Researcher: The target is ficolin-3-like from Pomacea canaliculata, possibly one domain of it: MRSLPCLVSGLSAIHELTYYTHWDLRVDIVDGRGERRYAEYGYWFLYGASNNYELLMYSYSGDAGDELGPSNRKEFSTYDRDPTGCVRARHSAWWYPDDCGRAYLNSPSASGNVWGDYSNLQFSEIKVRPDYSTLGLTPPPRRMEPRR
The binder is a 90-residue minibinder, and its starting sequence is: NEEEKKEQEVLKIFEEELDFDEMIEKLKKMSKKEREKYLNEIVKEFKKLAKKIIKEHPEFTERQIDRGFNLAMIKFAKKYEKLEKEEKKQ

The two are predicted to dock like this:
Amino acid sequence: MRSLPCLVSGLSAIHELTYYTHWDLRVDIVDGRGERRYAEYGYWFLYGASNNYELLMYSYSGDAGDELGPSNRKEFSTYDRDPTGCVRARHSAWWYPDDCGRAYLNSPSASGNVWGDYSNLQFSEIKVRPDYSTLGLTPPPRRMEPRR
Amino acid sequence: NEEEKKEQEVLKIFEEELDFDEMIEKLKKMSKKEREKYLNEIVKEFKKLAKKIIKEHPEFTERQIDRGFNLAMIKFAKKYEKLEKEEKKQ
């Protein structure tokens, strides 16, 4: 399981990860009462800069609710590109639907993050995991490939 | 180039083995909750086909198959987006 880098500064690297292999997406939250919940997506893909880092994902499972569902096929909004006004309203860069949706997890502090009915989060984390067995891909061993 | 040709060949296998238009026609008839469940099944079918291609098509590298998978999912996603946009125009 690999934590995503800072979303604003790491989007190009995240795009490259999804371009070359299949990844599962996992979100973990701890709400204000200390209860842990999660969401998983069995397919996710991030388009590149020419598509404003549009998000594509499917196959939700978990107990946190599918609050990223409205963000499917939405571009990433930032303070300097905020077509819906949601970044200014929520103070978080994110993949906003037109109505700002019910989730954003890119606040400087966990308490500024929201996931559905869960706010004042104690913790939130977005992680990716390669699913090489599903696609039958084996990551090349680094030491083996350079010797060829 | 040769890599792009192989990736397109893999995409064609996905398109021939999985009927994207039939999937869209089924989605049209479903509620939002049913669509969420069916989309999960679609992802499982894509993954299952990718494993089959790996076993049956030694002419493709793993990278070519993964690229073809992503191209197929993107193509399906665009068809579904068109469906959803058409529904909003009603």
Where on the target does it sit, and how far can I trust what you tell me?

Modeller: The site is rich in tyrosine: Y19 and Y20 in a helix, Y43 and Y58 in strands, Y47 and Y60 in loops. Charge comes from D24, D131 and R73. Everything here, structures and outcomes alike, is a prediction model's reading of the interface, and none of it has been measured at the bench. For the starting design the model finds no placement it trusts, so the old contacts of the first few positions are unknown.

Researcher: Start with N40H, in the binder's helix 3. Does this design bind more tightly or more loosely than the parent sequence?

Modeller: Neither; it is predicted to bind about as well, so the parent sequence stays. H40 hydrogen-bonds to the target's S59 and rests against it. Histidine is polar enough to suit a serine, but that contact brings no predicted gain.

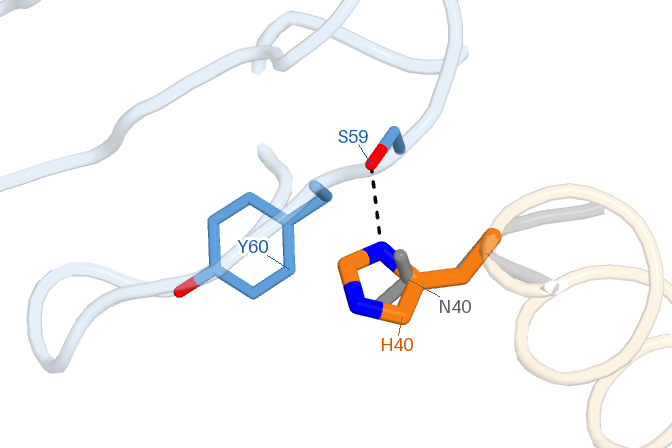
N40H on the binder, with the old side chain in gray, the new one in orange and target residues S59 and Y60 in blue. Dashes in these pictures mark polar contacts in a single prediction; some don't hold up in repeat predictions, and the text doesn't count them.

Researcher: Next, F69Y+E84Y, both in helix 4, again with no reliable old contacts. Is this a gain-of-affinity pair?

Modeller: No, the pair is predicted to reduce affinity, and it isn't kept. The model still can't place the binder, so there are no contacts to explain the drop, and nothing here separates the two mutations.

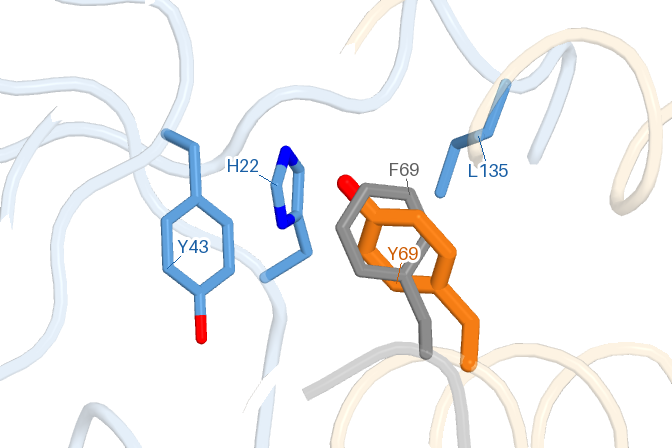
F69Y on the binder, with target residues H22, Y43 and L135.

Researcher: K51R in helix 3 keeps the positive charge, and K51's old contacts are unknown too. Up, down, or flat?

Modeller: Up, by the prediction, so K51R joins the parent sequence. R51 only grazes the target's Y132, which is too little to explain the gain. From here on, though, the parent sequence has a pose whose contacts can be read.

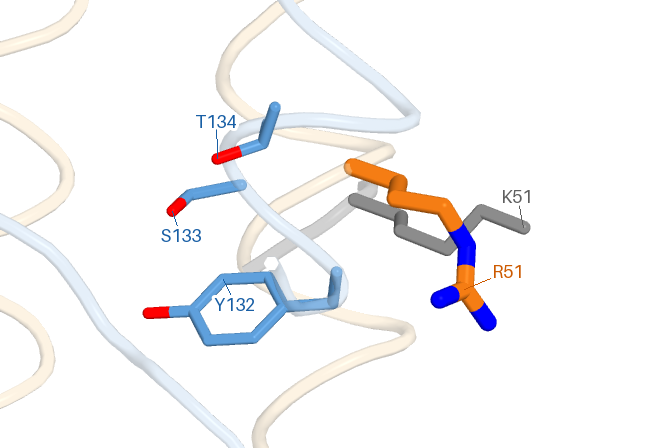
K51R on the binder, with target residues Y132, S133 and T134.

Researcher: Then E81Y. In helix 4, E81 lies against the target's R73 and forms a salt bridge with it. What verdict would you give the mutation?

Modeller: Unfavourable; predicted binding goes down, and the parent sequence is unchanged. The model loses its hold on the pose. Tyrosine can't replace glutamate's negative charge opposite an arginine, which may be the reason.

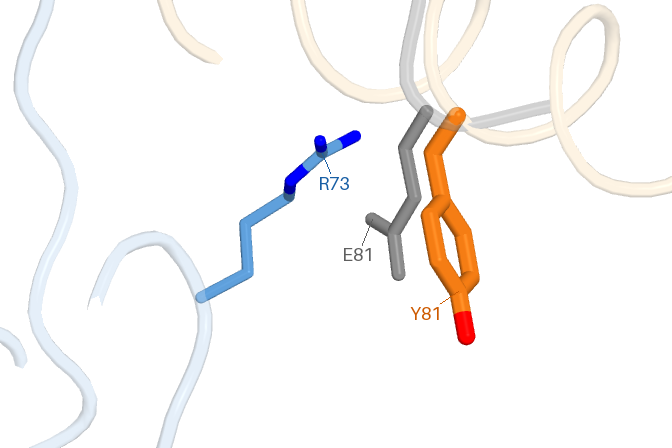
E81Y on the binder, with target residue R73.

Researcher: What about the same mutation with a partner, K48E+E81Y? K48, in helix 3, has no lasting contact with the target, while E81 still pairs with R73. Tighter or looser?

Modeller: Much looser, by the prediction, and it is dropped. Neither new residue has a trustworthy placement. The fall is larger than for E81Y alone, which hints that K48E adds harm, but K48's contacts don't say why.

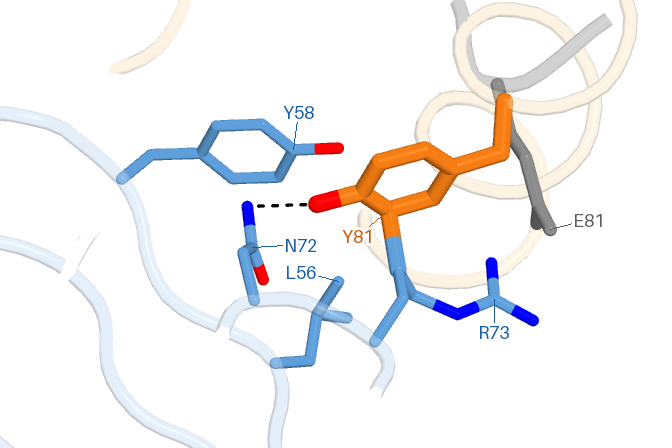
E81Y from the K48E+E81Y design, with target residues L56, Y58, N72 and R73.

Researcher: Now D66N in helix 4. The binder's D66 makes only light contact with the target's Y20, T21, H22, Y132 and L137. Does losing its charge improve affinity?

Modeller: No, affinity is predicted to be unchanged, so D66 stays for now. N66 settles against T21, but the binder's N70 loses its contact with the target's F45. The two changes may offset each other.

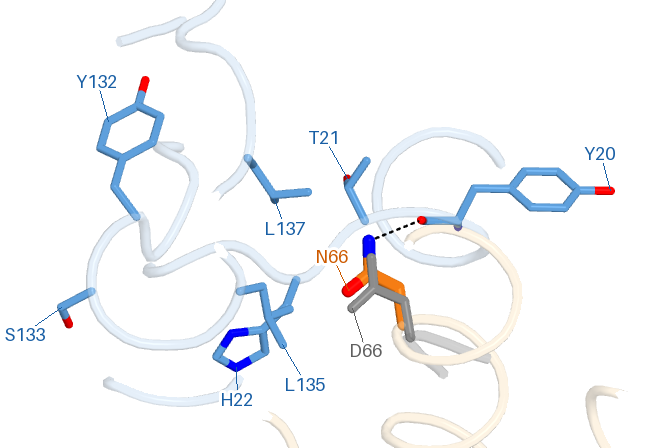
D66N on the binder, with target residues Y20, T21, H22, Y132, S133, L135 and L137.

Researcher: N40L+F69I puts an aliphatic side chain at both positions. N40 hydrogen-bonds to S59, rests against it, and also hydrogen-bonds to the backbone of Y60. F69 lies against H22 and Y43. Up, down, or flat?

Modeller: Down, and by a wide margin in the prediction, so the parent sequence stands. The pose is lost. Leucine can't make N40's side-chain hydrogen bonds and isoleucine has no aromatic ring, so either swap could be to blame.

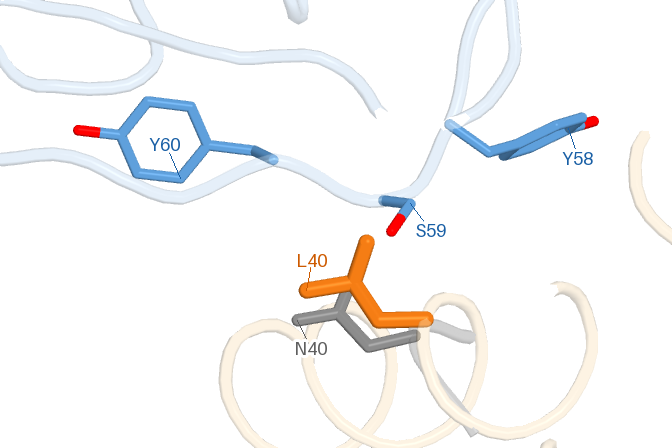
N40L, laid onto the earlier design's pose, with target residues Y58, S59 and Y60.

Researcher: K47W, in helix 3. K47 forms salt bridges with the target's D24 and D131 and hydrogen-bonds to the backbone of G42. Your verdict?

Modeller: Strongly unfavourable; predicted binding falls a long way, and K47 is kept. The model no longer finds a dependable pose. Tryptophan has no positive charge to offer two aspartates, which probably accounts for much of the loss.

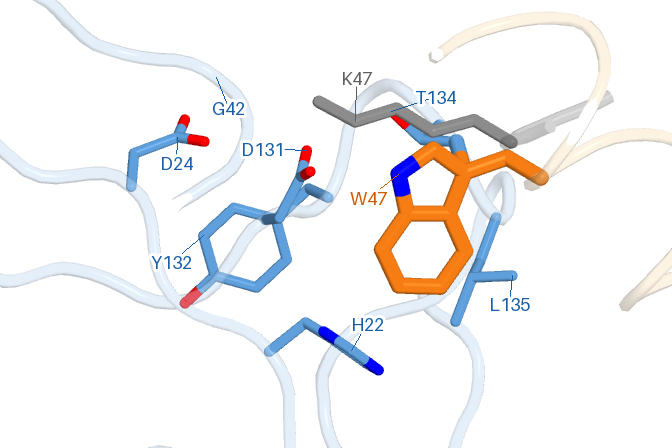
K47W on the binder, with target residues H22, D24, G42, D131, Y132, T134 and L135.

Researcher: N70Q is a gentler change, the same amide on a longer side chain. In helix 4, N70 hydrogen-bonds to Y43 and rests against F45. Does it bind more tightly or more loosely?

Modeller: More loosely, the model expects, so N70 remains. Its contacts can't be placed with confidence any more. Since the chemical group is the same, the extra length is the likely problem.

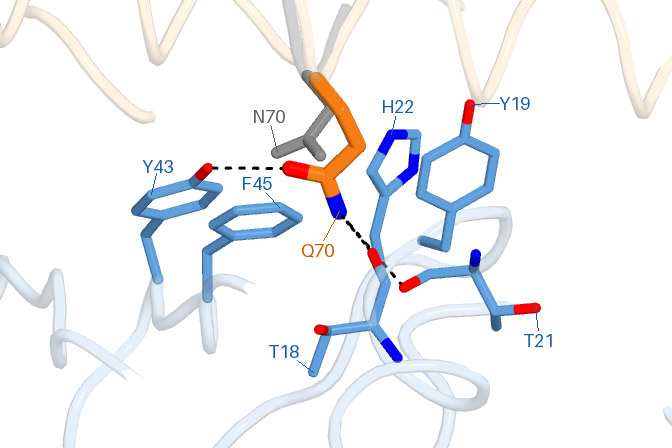
N70Q on the binder, with target residues T18, Y19, T21, H22, Y43 and F45.

Researcher: E62N+D66A removes two negative charges from helix 4. E62 lies against L137, and D66 has its light contacts from Y20 to L137. A gain in affinity?

Modeller: No, affinity is predicted to hold level, and the parent sequence is unchanged. N62 grazes L135 and L137, A66 rests against T21, and the binder's I74 now reaches Y47. These modest shifts seem to bring no net benefit.

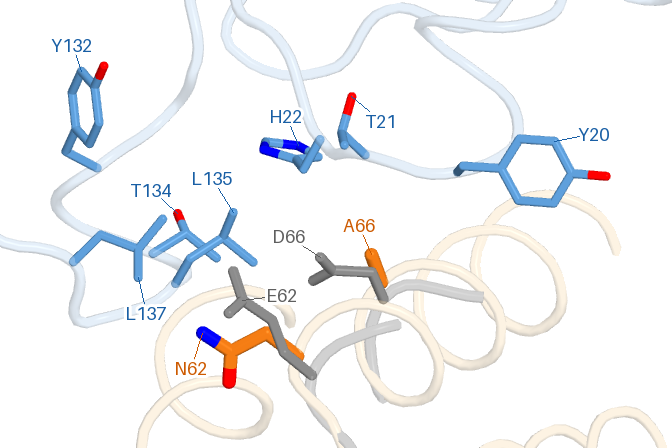
E62N and D66A on the binder, with target residues Y20, T21, H22, Y132, T134, L135 and L137.

Researcher: F69Y again, this time alone. F69 is lying against H22 and Y43. Up, down, or flat?

Modeller: Down, in the prediction, and F69 stays. The pose becomes unreliable. The only addition is a hydroxyl, so this spot probably prefers a purely nonpolar ring.

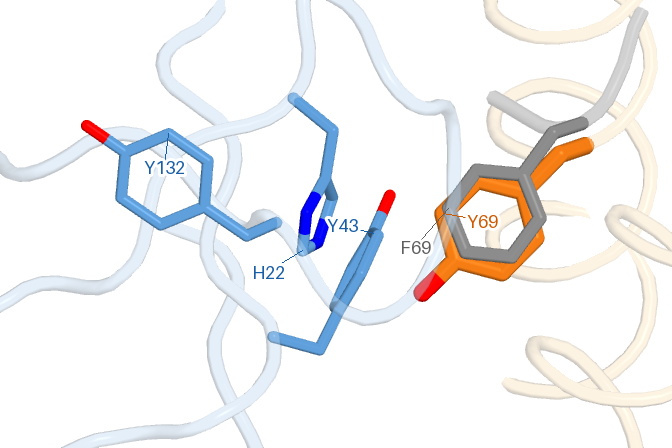
F69Y on the binder, with target residues H22, Y43 and Y132.

Researcher: E36Q+D66N next. E36, in helix 3, sits near the target's own D66, negative beside negative. The binder's D66 still has its light contacts. What verdict?

Modeller: Favourable; predicted binding goes up, and both mutations enter the parent sequence. Q36 hydrogen-bonds to the target's D66. The binder's N66 hydrogen-bonds to the backbone of Y20 and rests against Y20 and T21, while I74 reaches Y47. Relief of the charge clash is a plausible reason. D66N alone came out level, but E36Q has no test of its own.

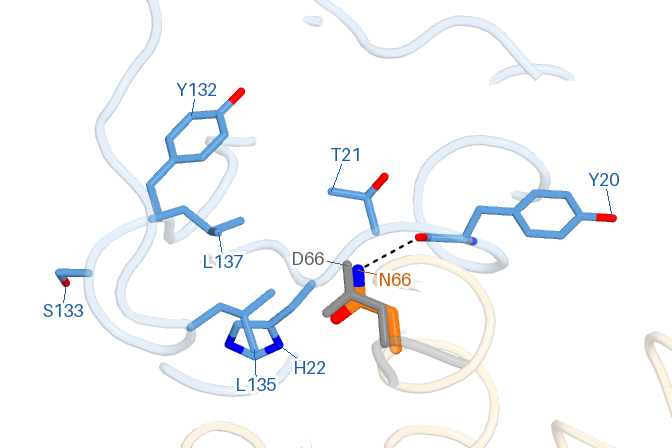
D66N from the E36Q+D66N design, with target residues Y20, T21, H22, Y132, S133, L135 and L137.

Researcher: N70W+A77W brings two large rings into helix 4. N70 now hydrogen-bonds to the backbone of T18 and to Y43, and touches F45. A77 lies against L56 and Y58, and its backbone hydrogen-bonds to R73. Tighter or looser?

Modeller: Far looser, by the prediction, so neither is kept. The model can't settle the pose. Tryptophan is much bigger than either original residue and probably doesn't fit, though the pair can't show which one does the damage.

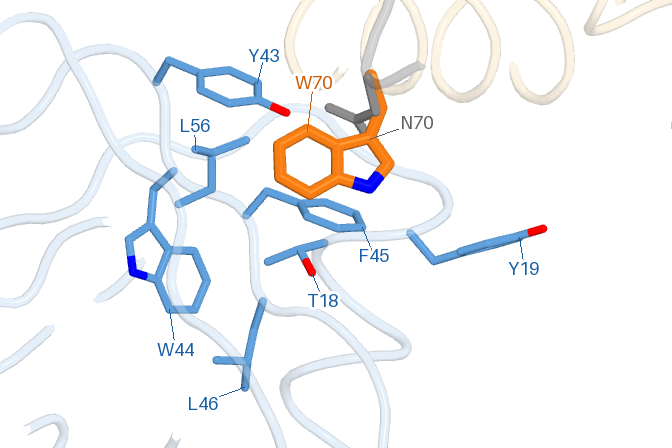
N70W, laid onto the earlier design's pose, with target residues T18, Y19, Y43, W44, F45, L46 and L56.

Researcher: E7F moves to helix 1, where E7 has no lasting contact with the target. Does it raise affinity?

Modeller: No, the prediction is level, and E7 stays. F7 brushes Y20, while Q36 loses its hydrogen bond to the target's D66. So slight a new contact would not be expected to add much.

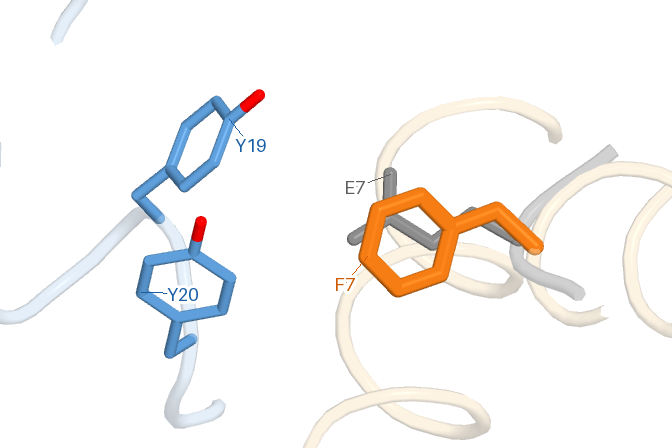
E7F on the binder, with target residues Y19 and Y20.

Researcher: K78D reverses a charge in helix 4. K78 has no lasting contact with the target. Up, down, or flat?

Modeller: Up, according to the model, and K78D is carried forward. D78 forms a salt bridge with the target's R73, and the binder's E84 gives up its own. A negative charge suits an arginine, so the new bridge is a reasonable explanation.

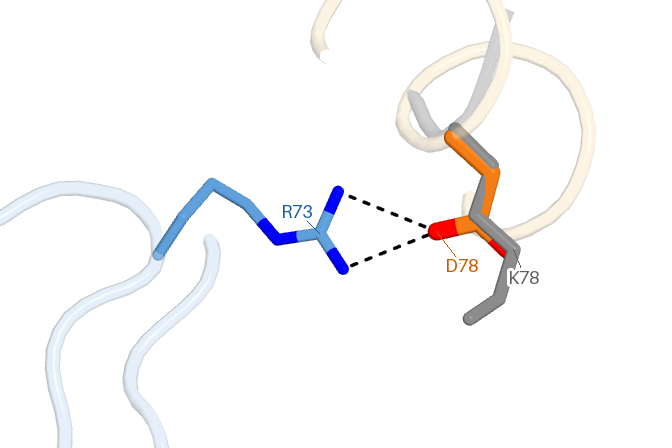
K78D on the binder, with target residue R73.

Researcher: Last, A77L+E81Y. A77 touches L56 and Y58, with its backbone hydrogen-bonded to R73. E81 lies against R73 and forms a salt bridge with it. Your verdict?

Modeller: Favourable; binding is predicted to rise, and both mutations are kept. L77 lies against Y43 and Y58 and keeps the backbone hydrogen bond. Y81 still rests against R73 without the salt bridge, and I74 trades Y47 for L56. Leucine's added nonpolar surface may help, but the two mutations aren't separated. E81Y alone looked harmful earlier, before D78 was there to pair with R73.

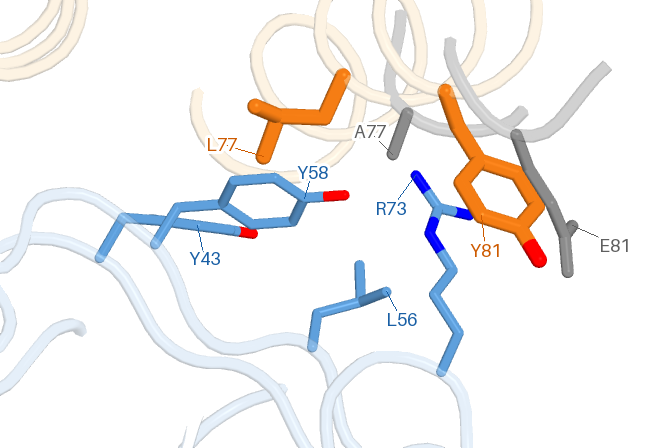
A77L and E81Y on the binder, with target residues Y43, L56, Y58 and R73.

Researcher: Which design is the overall best, then?

Modeller: This last one, predicted to bind far better than the start and now with a confident pose. It carries E36Q, K51R, D66N, A77L, K78D and E81Y: NEEEKKEQEVLKIFEEELDFDEMIEKLKKMSKKERQKYLNEIVKEFKKLARKIIKEHPEFTERQINRGFNLAMIKFLDKYYKLEKEEKKQ

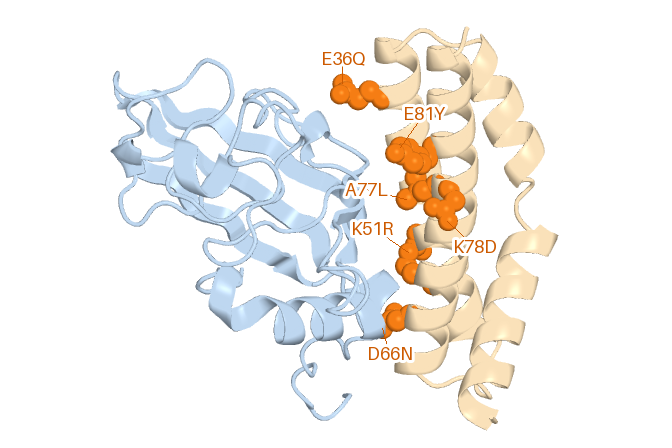
The whole final complex, with the target in pale blue, the binder in pale orange and the side chains that differ from the start as orange spheres.

Researcher: So what does this target want from a binder?

Modeller: The predictions favor two binder helices, 3 and 4, that carry the interface. In helix 3, position 47 needs a positive charge for D24 and D131; K47W is among the worst designs. Position 40 suits a polar side chain facing S59: asparagine and histidine come out level, while leucine was tried only in a failed pair. Near the target's D66, neutral glutamine at position 36 looks better than glutamate, though it was tested only alongside D66N.

Researcher: And helix 4?

Modeller: Keep phenylalanine at 69, against H22 and Y43, since tyrosine is predicted to weaken binding. Keep asparagine at 70, since even glutamine costs affinity. Position 66 tolerates aspartate, asparagine or alanine, and asparagine appears in the best design. Position 77 seems to accept a mid-sized nonpolar side chain such as leucine; tryptophan there failed, but together with N70W. R73 wants a negative partner, which D78 provides. Tyrosine at 81 looks acceptable only with that partner present, and this is an inference from designs that differ in other ways too.

Researcher: What should I avoid?

Modeller: Avoid removing the charge at 47, changing the size of the side chain at 70, or adding a hydroxyl at 69. Don't expect much from residues that only graze the target, either: E7F gains nothing, and the predicted benefit of K51R remains unexplained by its contacts.